The target is a Sushi domain-containing protein from Microchiroptera, possibly one domain of it: MPLFENATAIITGKAFRPNDTLDYQCLDGYETRDGLTSGTMVCGEDGWSHLPSCFKSAEKCGPPPAVGNGDITSFPLAAYPPGSTVEYQCQAYFELQGPKYVTCSDANWSEPPRCLYPCVISEEILNENNIQFKGKKDKTHYVKRGDIIEFTCKPGHSAVTSGQSLEAVCGEGTVQLPRCE

The starting design is a 63-residue minibinder: SEEEEFRRELKKLAPRIRILKRKVKNNEYLDEEDFEFLEELRAFRRKYRFVDVARFFRPLLLV

Folding the sequences together gives this model.
């Protein structure tokens, strides 16, 4: 008879032949990697196969952590066995910071990533600098981090510095905007 | 059914999602209405989080 870790066998006879099966039951509070409390072993010529692997249910993780402006890419489960991984993806225009894969260990998920906000160019700051987005009105817009933002002067205004590019780069914590007068 | 509801509601959102995906592909700026729609998509994902068929559309809903 094989040794069972965290399980008991449901034995109905003494001798087994090749291809005979033996049912097992995980101990209370234990389950298989598939989330079941029981399973079946198969007798082979050299011993049993599909030996029970029951682990403590308390080591499972609940749902992965929520991430603002993002989500996991897979179907959410209520419980995950140890060693499970999930992949995070940010909503378009939000930048992923940190690991995109998160792993379940000892009932805890590893540190999830963050989804960083896009640059916000408000109507107010556009008005303060007498600029507008190229080809657009002077309304608030959201721009991906790392992108180049193109501007034009509002009607009746011109660049303060002759020959200055009317562009800015979104990112790095600050955005230097061109100015018109 | 919940699946039928999901499909019906997703069909209503699809035209706006398609427009937004085009903006993302073209590196266009998002205005306030576009940005608010991202929040609407977040609420939609949350509402149908456990509907089995929705698993095929989760990347689409992240635009």
């Amino acid at each position: 008879m094989p040794l069972f870790e965290n399980a008991t066998a449901i034995i109905t006879g003494k001798a087994f032949r090749p291809n005979d099966t033996l049912d097992y039951q995980c101990l209370d509070g234990y389950e298989t990697r598939d989330g079941l409390t029981s399973g079946t072993m198969v007798c082979g010529e050299d011993g049993w196969s599909h030996l029970p692997s029951c682990f403590k249910s308390a080591e499972k993780c609940g749902p992965p952590p929520a991430v603002g402006n993002g989500d996991i890419t897979s179907f959410p489960l209520a419980a995950y066995p140890p060693g499970s991984t999930v992949e995070y993806q940010c909503q378009a225009y939000f930048e992923l910071q940190g690991p995109k894969y998160v792993t379940c260990s000892d009932a805890n998920w590893s540190e999830p990533p963050r989804c960083l906000y896009p640059c916000v160019i408000s109507e107010e700051i556009l008005n303060e600098n007498n600029i507008q987005f190229k080809g657009k009105k002077d309304k608030t817009h959201y721009v991906k981090r790392g992108d180049i933002i193109e501007f034009t002067c509002k009607p009746g205004h011109s660049a303060v510095t002759s020959g200055q590019s009317l562009e800015a780069v979104c990112g790095e914590g600050t955005v230097q905007l061109p100015r018109c007068e | 059914s919940e699946e039928e509801e999901f499909r019906r509601e997703l069909k209503k959102l699809a035209p706006r999602i398609r427009i937004l995906k085009r903006k993302v592909k073209n590196n266009e700026y998002l205005d306030e209405e576009d940005f608010e729609f991202l929040e609407e998509l977040r609420a939609f994902r949350r509402k149908y989080r456990f509907v089995d068929v929705a698993r095929f559309f989760r990347p689409l809903l992240l635009v």

The binder's three helices and their loops cover a broad site on the target. It runs from acidic Asp71 and nonpolar Phe75 and Pro76, across Gln89 to Phe94, to a largely hydrophobic area around Tyr142. Every structure and binding outcome here comes from computation, and none was measured. Each step edits the best binder design so far and is compared with it.

## Step 1: Leu30 and Arg45

Will Leu30Tyr + Arg45Asn let the binder engage the target more strongly?

Result: No, predicted binding is far weaker, and no reliable complex emerges. Loop residue Leu30 rests against target Tyr93, while Arg45 in helix 2 forms a salt bridge with target Asp71. Tyrosine may crowd the loop, and short, neutral asparagine cannot make that bridge. The starting design stays.

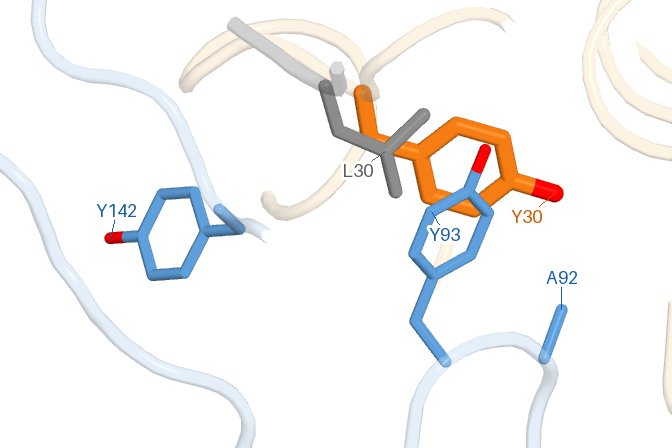
Leu30Tyr, with the old side chain gray, the new one orange, and target Ala92, Tyr93 and Tyr142 blue. Dashes in these pictures mark polar contacts in a single prediction; the text counts only contacts that most of the models share.

## Step 2: Arg49 and Val51

Which direction does affinity move with Arg49His + Val51Met?

Result: Sharply downward in the prediction. In the loop before helix 3, Arg49 lies against target Pro76 and Val51 grazes target Phe75. The variant cannot be placed with confidence, perhaps because histidine lacks arginine's reach or methionine needs more room.

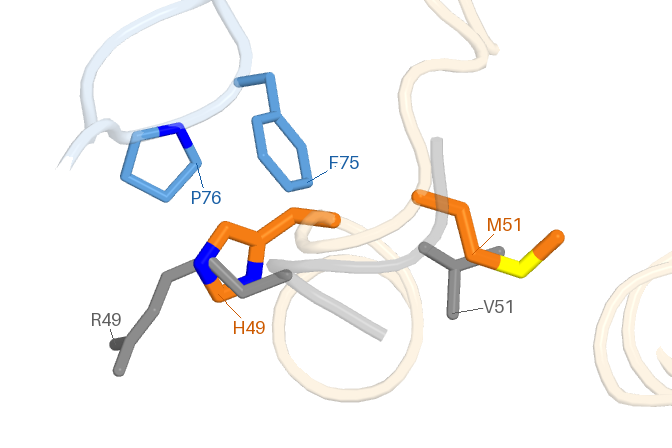
Arg49His + Val51Met beside target Phe75 and Pro76.

## Step 3: Asp52 and Leu62

What verdict would you give Asp52Pro + Leu62Arg, both in helix 3?

Result: Unfavourable; computed binding falls steeply. Leu62 nestles against target Gly70, Asp71, Gln89 and Gln91 and shares a backbone hydrogen bond with target Ala92. Arg62 keeps only Gln89, suggesting that a long, charged side chain fits poorly. Pro52 also loses aspartate's faint contact with target Phe75.

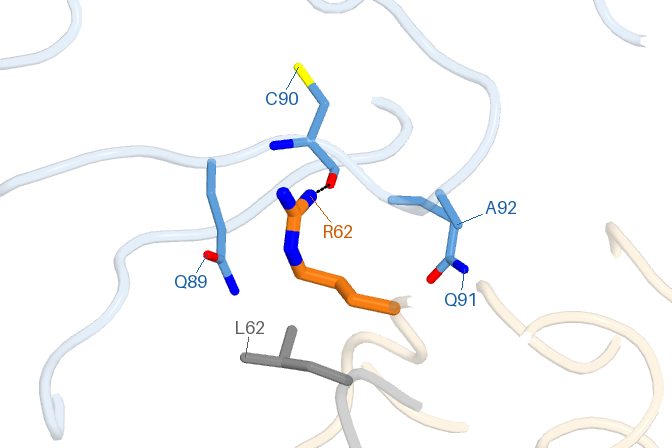
Leu62Arg near target Gln89 to Ala92, with the old binder laid onto the new pose.

## Step 4: Leu30 and Arg58

Will Leu30Val + Arg58Glu give the binder a stronger hold?

Result: No, the expected hold is much weaker, with no dependable pose. Arg58 in helix 3 pairs with target Asp71 and hydrogen-bonds to the backbone of target Ile72 and Ser74. Glutamate probably repels that aspartate, and the shorter Val30 may fall short of target Tyr93.

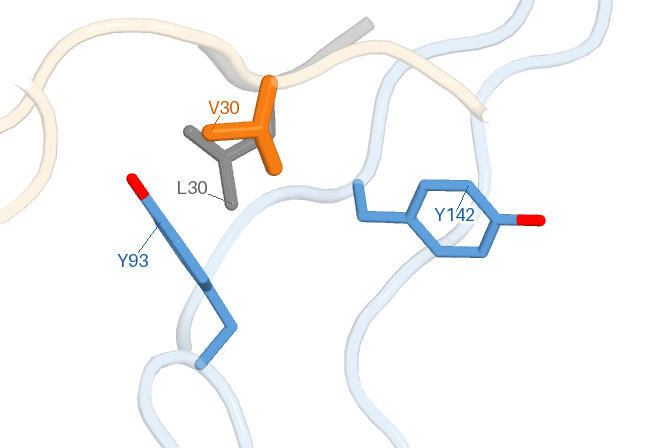
Leu30Val with target Tyr93 and Tyr142.

## Step 5: Phe50 and Arg58

Which way does affinity move with Phe50Val + Arg58Lys?

Result: Predicted affinity moves far downward, and the binder's placement becomes uncertain. Valine offers less surface than the loop's Phe50 ring presents to target Pro76. Lysine keeps the charge facing target Asp71 but lacks arginine's broad hydrogen-bonding group. Either loss could be responsible.

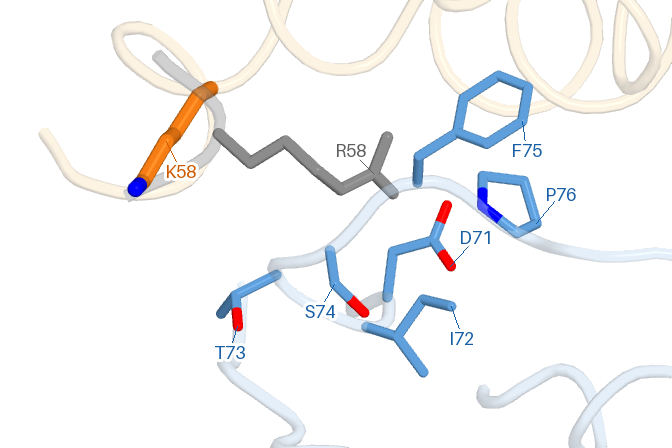
Arg58Lys with target Asp71 to Pro76.

## Step 6: Phe35 and Arg42

What is your verdict on Phe35Lys + Arg42Lys, both in helix 2?

Result: Unfavourable; modelled binding drops heavily, leaving no convincing complex. Phe35 sits among target Phe94, Tyr117, Pro118 and Tyr142, whereas Arg42 only brushes target Asn69. Placing a charge among those rings is the likelier problem, although the edits are not separated.

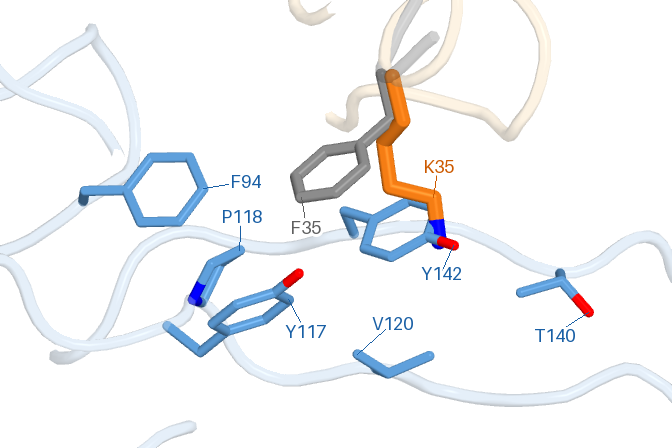
Phe35Lys laid onto the earlier pose, with target Phe94, Tyr117, Pro118 and Tyr142.

## Step 7: Phe50 and Leu62

Will Phe50Asn + Leu62Tyr let the binder engage more strongly?

Result: No, far less strongly by prediction, and the pose is unresolved. Both edits bring polar groups to positions that pack through nonpolar side chains. Asparagine may suit target Pro76 poorly, while tyrosine's hydroxyl may find no room or partner near target Gly70 and Gln89.

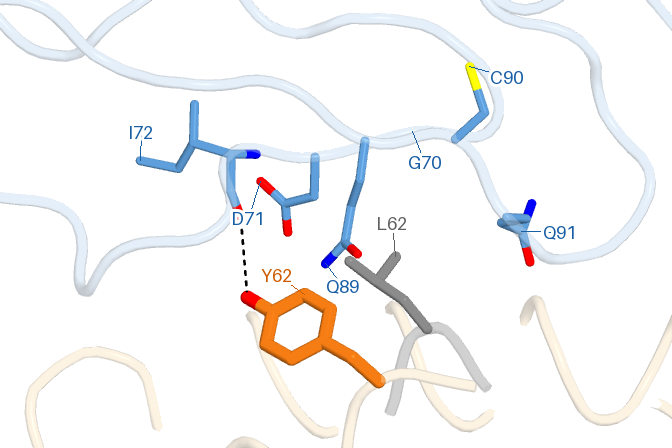
Leu62Tyr with target Gly70 to Ile72 and Gln89 to Gln91.

## Step 8: Glu32 and Asp52

Where does affinity go with Glu32Ile + Asp52Trp?

Result: Computed affinity goes a long way down. Glu32 in helix 2 leans on target Thr140, and Asp52 skims target Phe75. Both acids sit at helix starts, where negative charge is often stabilizing, so hydrophobic replacements might unsettle the fold. No trustworthy pose is available to check this.

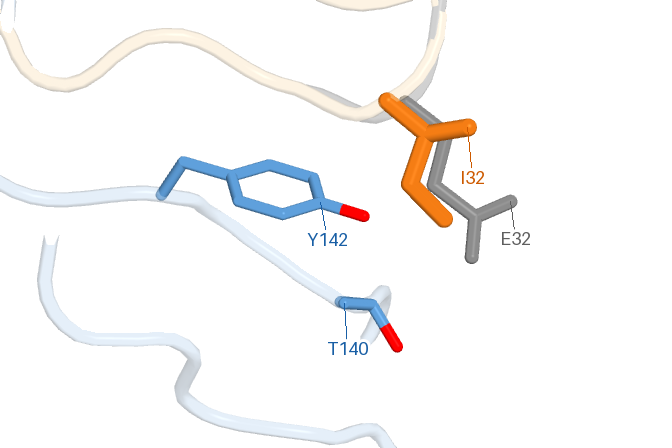
Glu32Ile laid onto the earlier pose, beside target Thr140 and Tyr142.

## Step 9: Phe50 and Asp52

How would you judge Phe50Gln + Asp52Glu for binding?

Result: Unfavourable; predicted binding is much poorer, with no clear bound arrangement. Glu52 preserves the charge, while Gln50 removes the ring lying on target Pro76. This third setback involving Phe50 suggests that the ring matters, though it never changes alone.

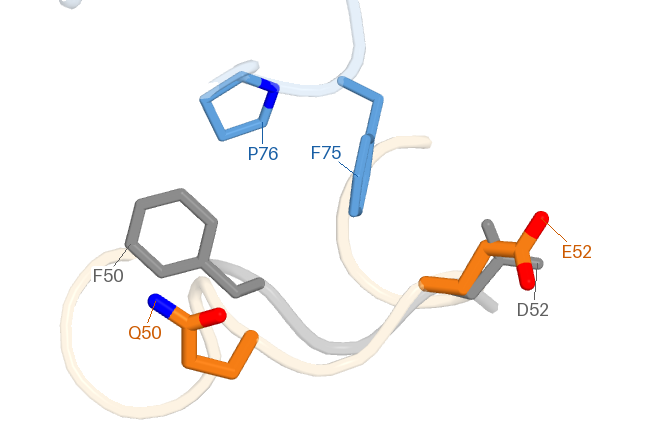
Phe50Gln + Asp52Glu laid onto the earlier pose, near target Phe75 and Pro76.

## Step 10: Glu32 and Arg58

Will Glu32Arg + Arg58Glu strengthen the interaction?

Result: No, it is predicted to weaken greatly, and the new contacts cannot be assigned. Net charge is unchanged, but its location probably matters: glutamate again replaces a salt-bridge partner of target Asp71. Bulky Arg32 may add a penalty near target Thr140.

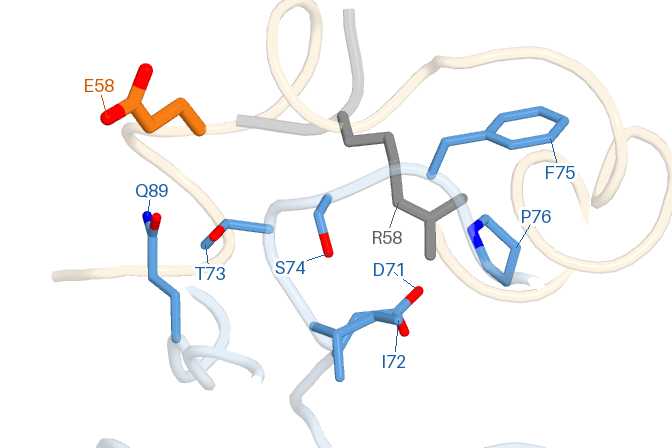
Arg58Glu laid onto the earlier pose, with target Asp71 to Pro76 and Gln89.

## Step 11: Glu32 and Arg49

Which direction does affinity take with Glu32Val + Arg49Tyr?

Result: Steeply downward, as modelled. The original residues touch target Thr140 and Pro76, respectively, and the variant has no credible pose. Valine's low helix preference may contribute, but the contacts do not identify a cause. The starting design remains the best design so far.

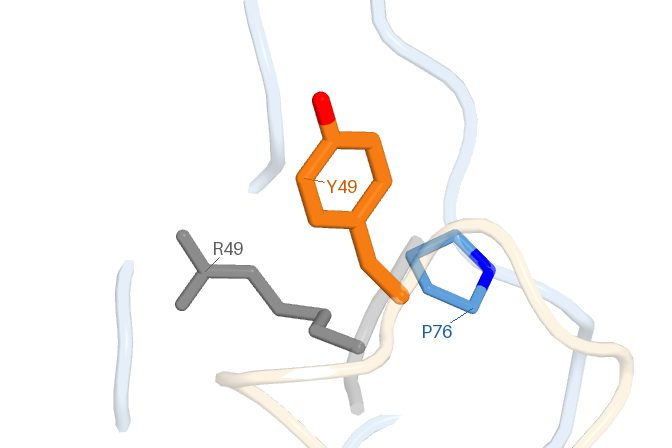
Arg49Tyr beside target Pro76.

## Step 12: Glu32 and Phe35

What verdict would you give Glu32Asp + Phe35Met?

Result: Favourable; predicted binding goes up. Asp32 keeps the negative charge and the contact with target Thr140, and now touches and hydrogen-bonds to target Tyr142. Flexible, nonpolar Met35 still meets target Phe94, Pro118 and Tyr142, though it loses Tyr117. The added bond plausibly helps, but the gain belongs to the pair, and both edits carry forward.

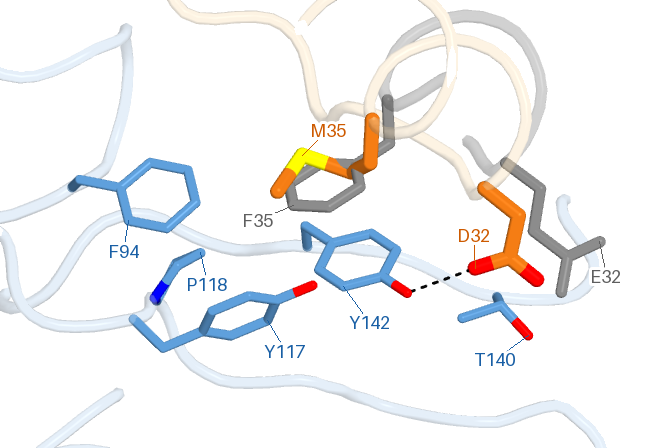
Glu32Asp + Phe35Met with target Phe94, Tyr117, Pro118, Thr140 and Tyr142.

## Step 13: Leu10 and Ile19

Will Leu10Tyr + Ile19Arg, in helix 1, make the updated binder engage more strongly?

Result: No, computed binding is far weaker, with no reliable placement. Neither original residue steadily touches the target, so direct contacts do not explain this. A larger ring and a new charge may disturb the binder's own helix packing.

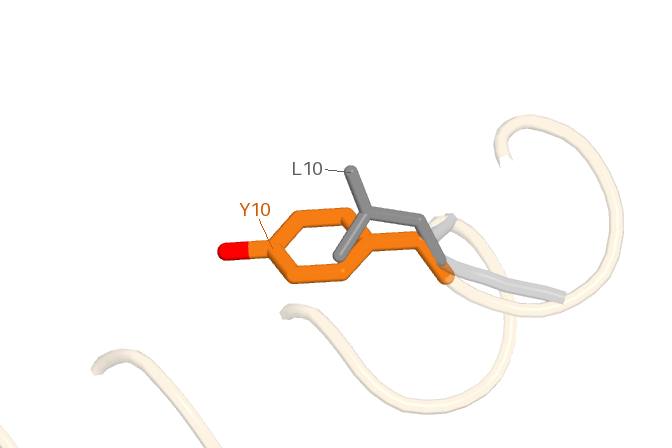
Leu10Tyr laid onto the earlier pose, with no target residue close enough to draw.

## Step 14: Pro15 and Phe56

Which way does affinity shift with Pro15Arg + Phe56Ile?

Result: Downward in the prediction. These positions, in helices 1 and 3, make no lasting target contact before or after editing. The effect is presumably indirect, perhaps through the binder's shape, and the edits are dropped.

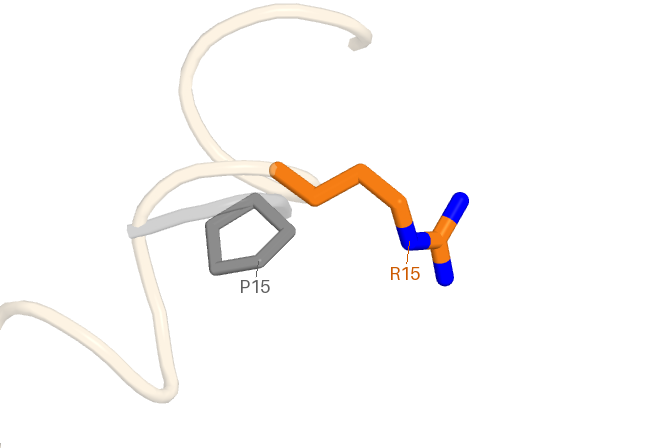
Pro15Arg, with no target residue near enough to show.

## Step 15: Leu38 and Arg58

How would you rate Leu38Phe + Arg58Gly for binding?

Result: Unfavourable; expected binding falls sharply and the complex becomes uncertain. Leu38 in helix 2 presses against target Gln91, where phenylalanine may be too bulky. Glycine removes the side chain that bonds to target Asp71, Ile72 and Ser74, and may also loosen helix 3.

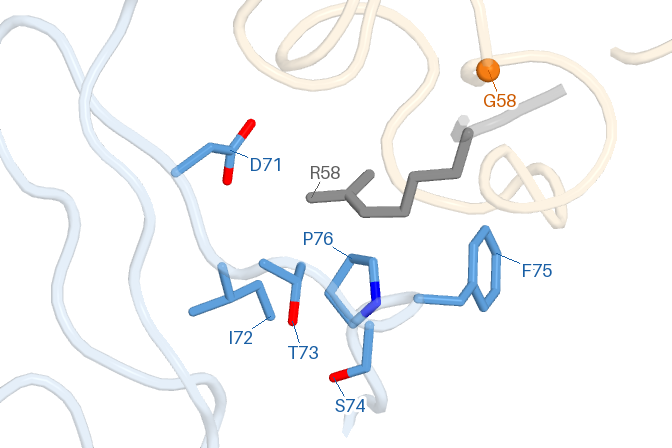
Arg58Gly laid onto the earlier pose, alongside target Asp71 to Pro76.

## Step 16: Tyr29 and Leu62

Will Tyr29Met + Leu62Phe let the binder engage the target more strongly?

Result: Yes, more strongly by prediction, and both edits are kept. In the step 12 design, loop residue Tyr29 touches target His141, Val143 and Ile149; Met29 trades Ile149 for Phe133. Leu62 in that design meets only target Asp71 and Thr73. Phe62 covers target Gly70, Asp71 and Gln89, and its backbone hydrogen-bonds to target Gln91 and Ala92, so the nonpolar ring may seat the helix end better.

Elsewhere, binder Lys23 gains a backbone hydrogen bond to target Tyr93, and binder Arg49 replaces Arg45 in bridging to target Asp71. Neither edit can be credited alone.

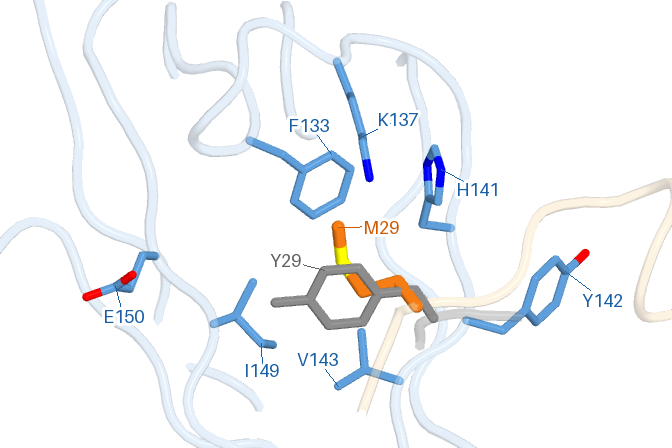
Tyr29Met with target residues including Phe133, His141, Val143 and Ile149.

## Step 17: Glu28 and Val63

Which direction does affinity move with Glu28Asp + Val63Pro?

Result: Far downward, as computed, so neither edit is kept. Loop residue Asp28 retains the backbone hydrogen bond to target Tyr93. Terminal Val63 rests on target Ala92, whereas Pro63 merely grazes target Cys90, perhaps because proline constrains the backbone.

Binder Lys23 loses its bond to target Tyr93, and target Gln91 loses Leu38's packing and Arg45's hydrogen bond. Gains between binder Val24, Arg42 and Arg45 and target Ala92, Gln91 and Asp71, respectively, apparently do not compensate.

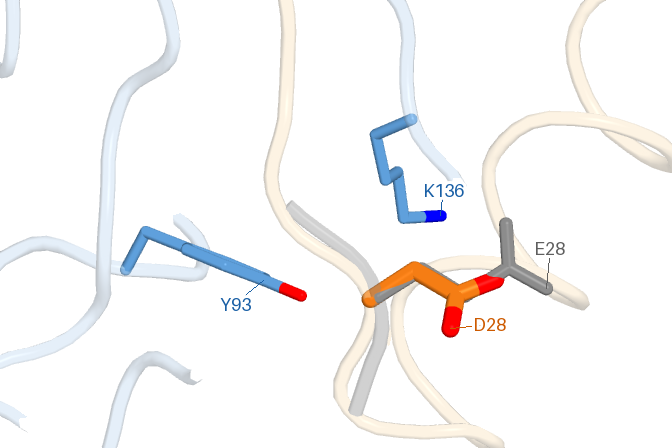
Glu28Asp with target Tyr93 and Lys136.

## What the predictions favour

The best design overall comes from step 16, carries Tyr29Met + Glu32Asp + Phe35Met + Leu62Phe, and is predicted to bind far better than the start: SEEEEFRRELKKLAPRIRILKRKVKNNEMLDDEDMEFLEELRAFRRKYRFVDVARFFRPLLFV

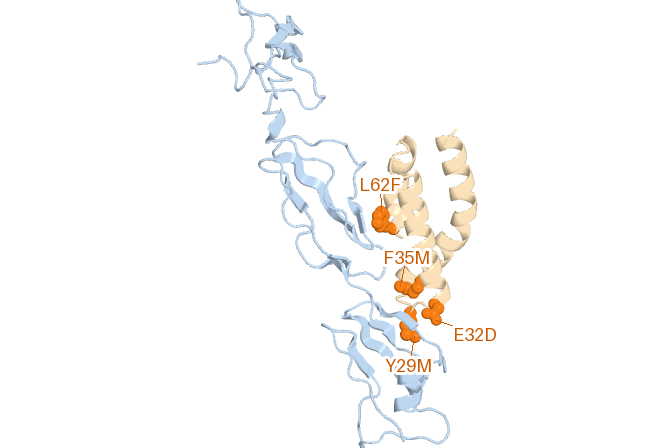
The final complex, with the target pale blue, the binder pale orange and side chains that differ from the start as orange spheres.

Because every edit comes paired, preferences at single positions are inferences. Around target Tyr142, the predictions favour nonpolar binder side chains: Met29 against target Phe133, His141 and Val143, Leu30 against target Tyr93, and Met35 against target Phe94, Tyr142 and, in the final model, Tyr117. They also favour hydrogen bonds to target Tyr142 from a short acid at binder position 32 and from the backbone of Leu30.

Around target Asp71, they favour arginine, with binder Arg49 and Arg58 making salt bridges and Arg45 bonding to target Gln91. Nonpolar rings suit binder position 50, on target Pro76, and position 62, on target Gly70, Asp71 and Gln89, with binder Val63 resting on target Ala92.

The predictions argue against replacing binder Arg58 or Phe50, removing the acid at 32, adding positive charge at 35 or 62, or using tyrosine at 62 or proline at 63. They also favour preserving the binder's hydrophobic helix residues away from the interface, which probably hold its contacts in place.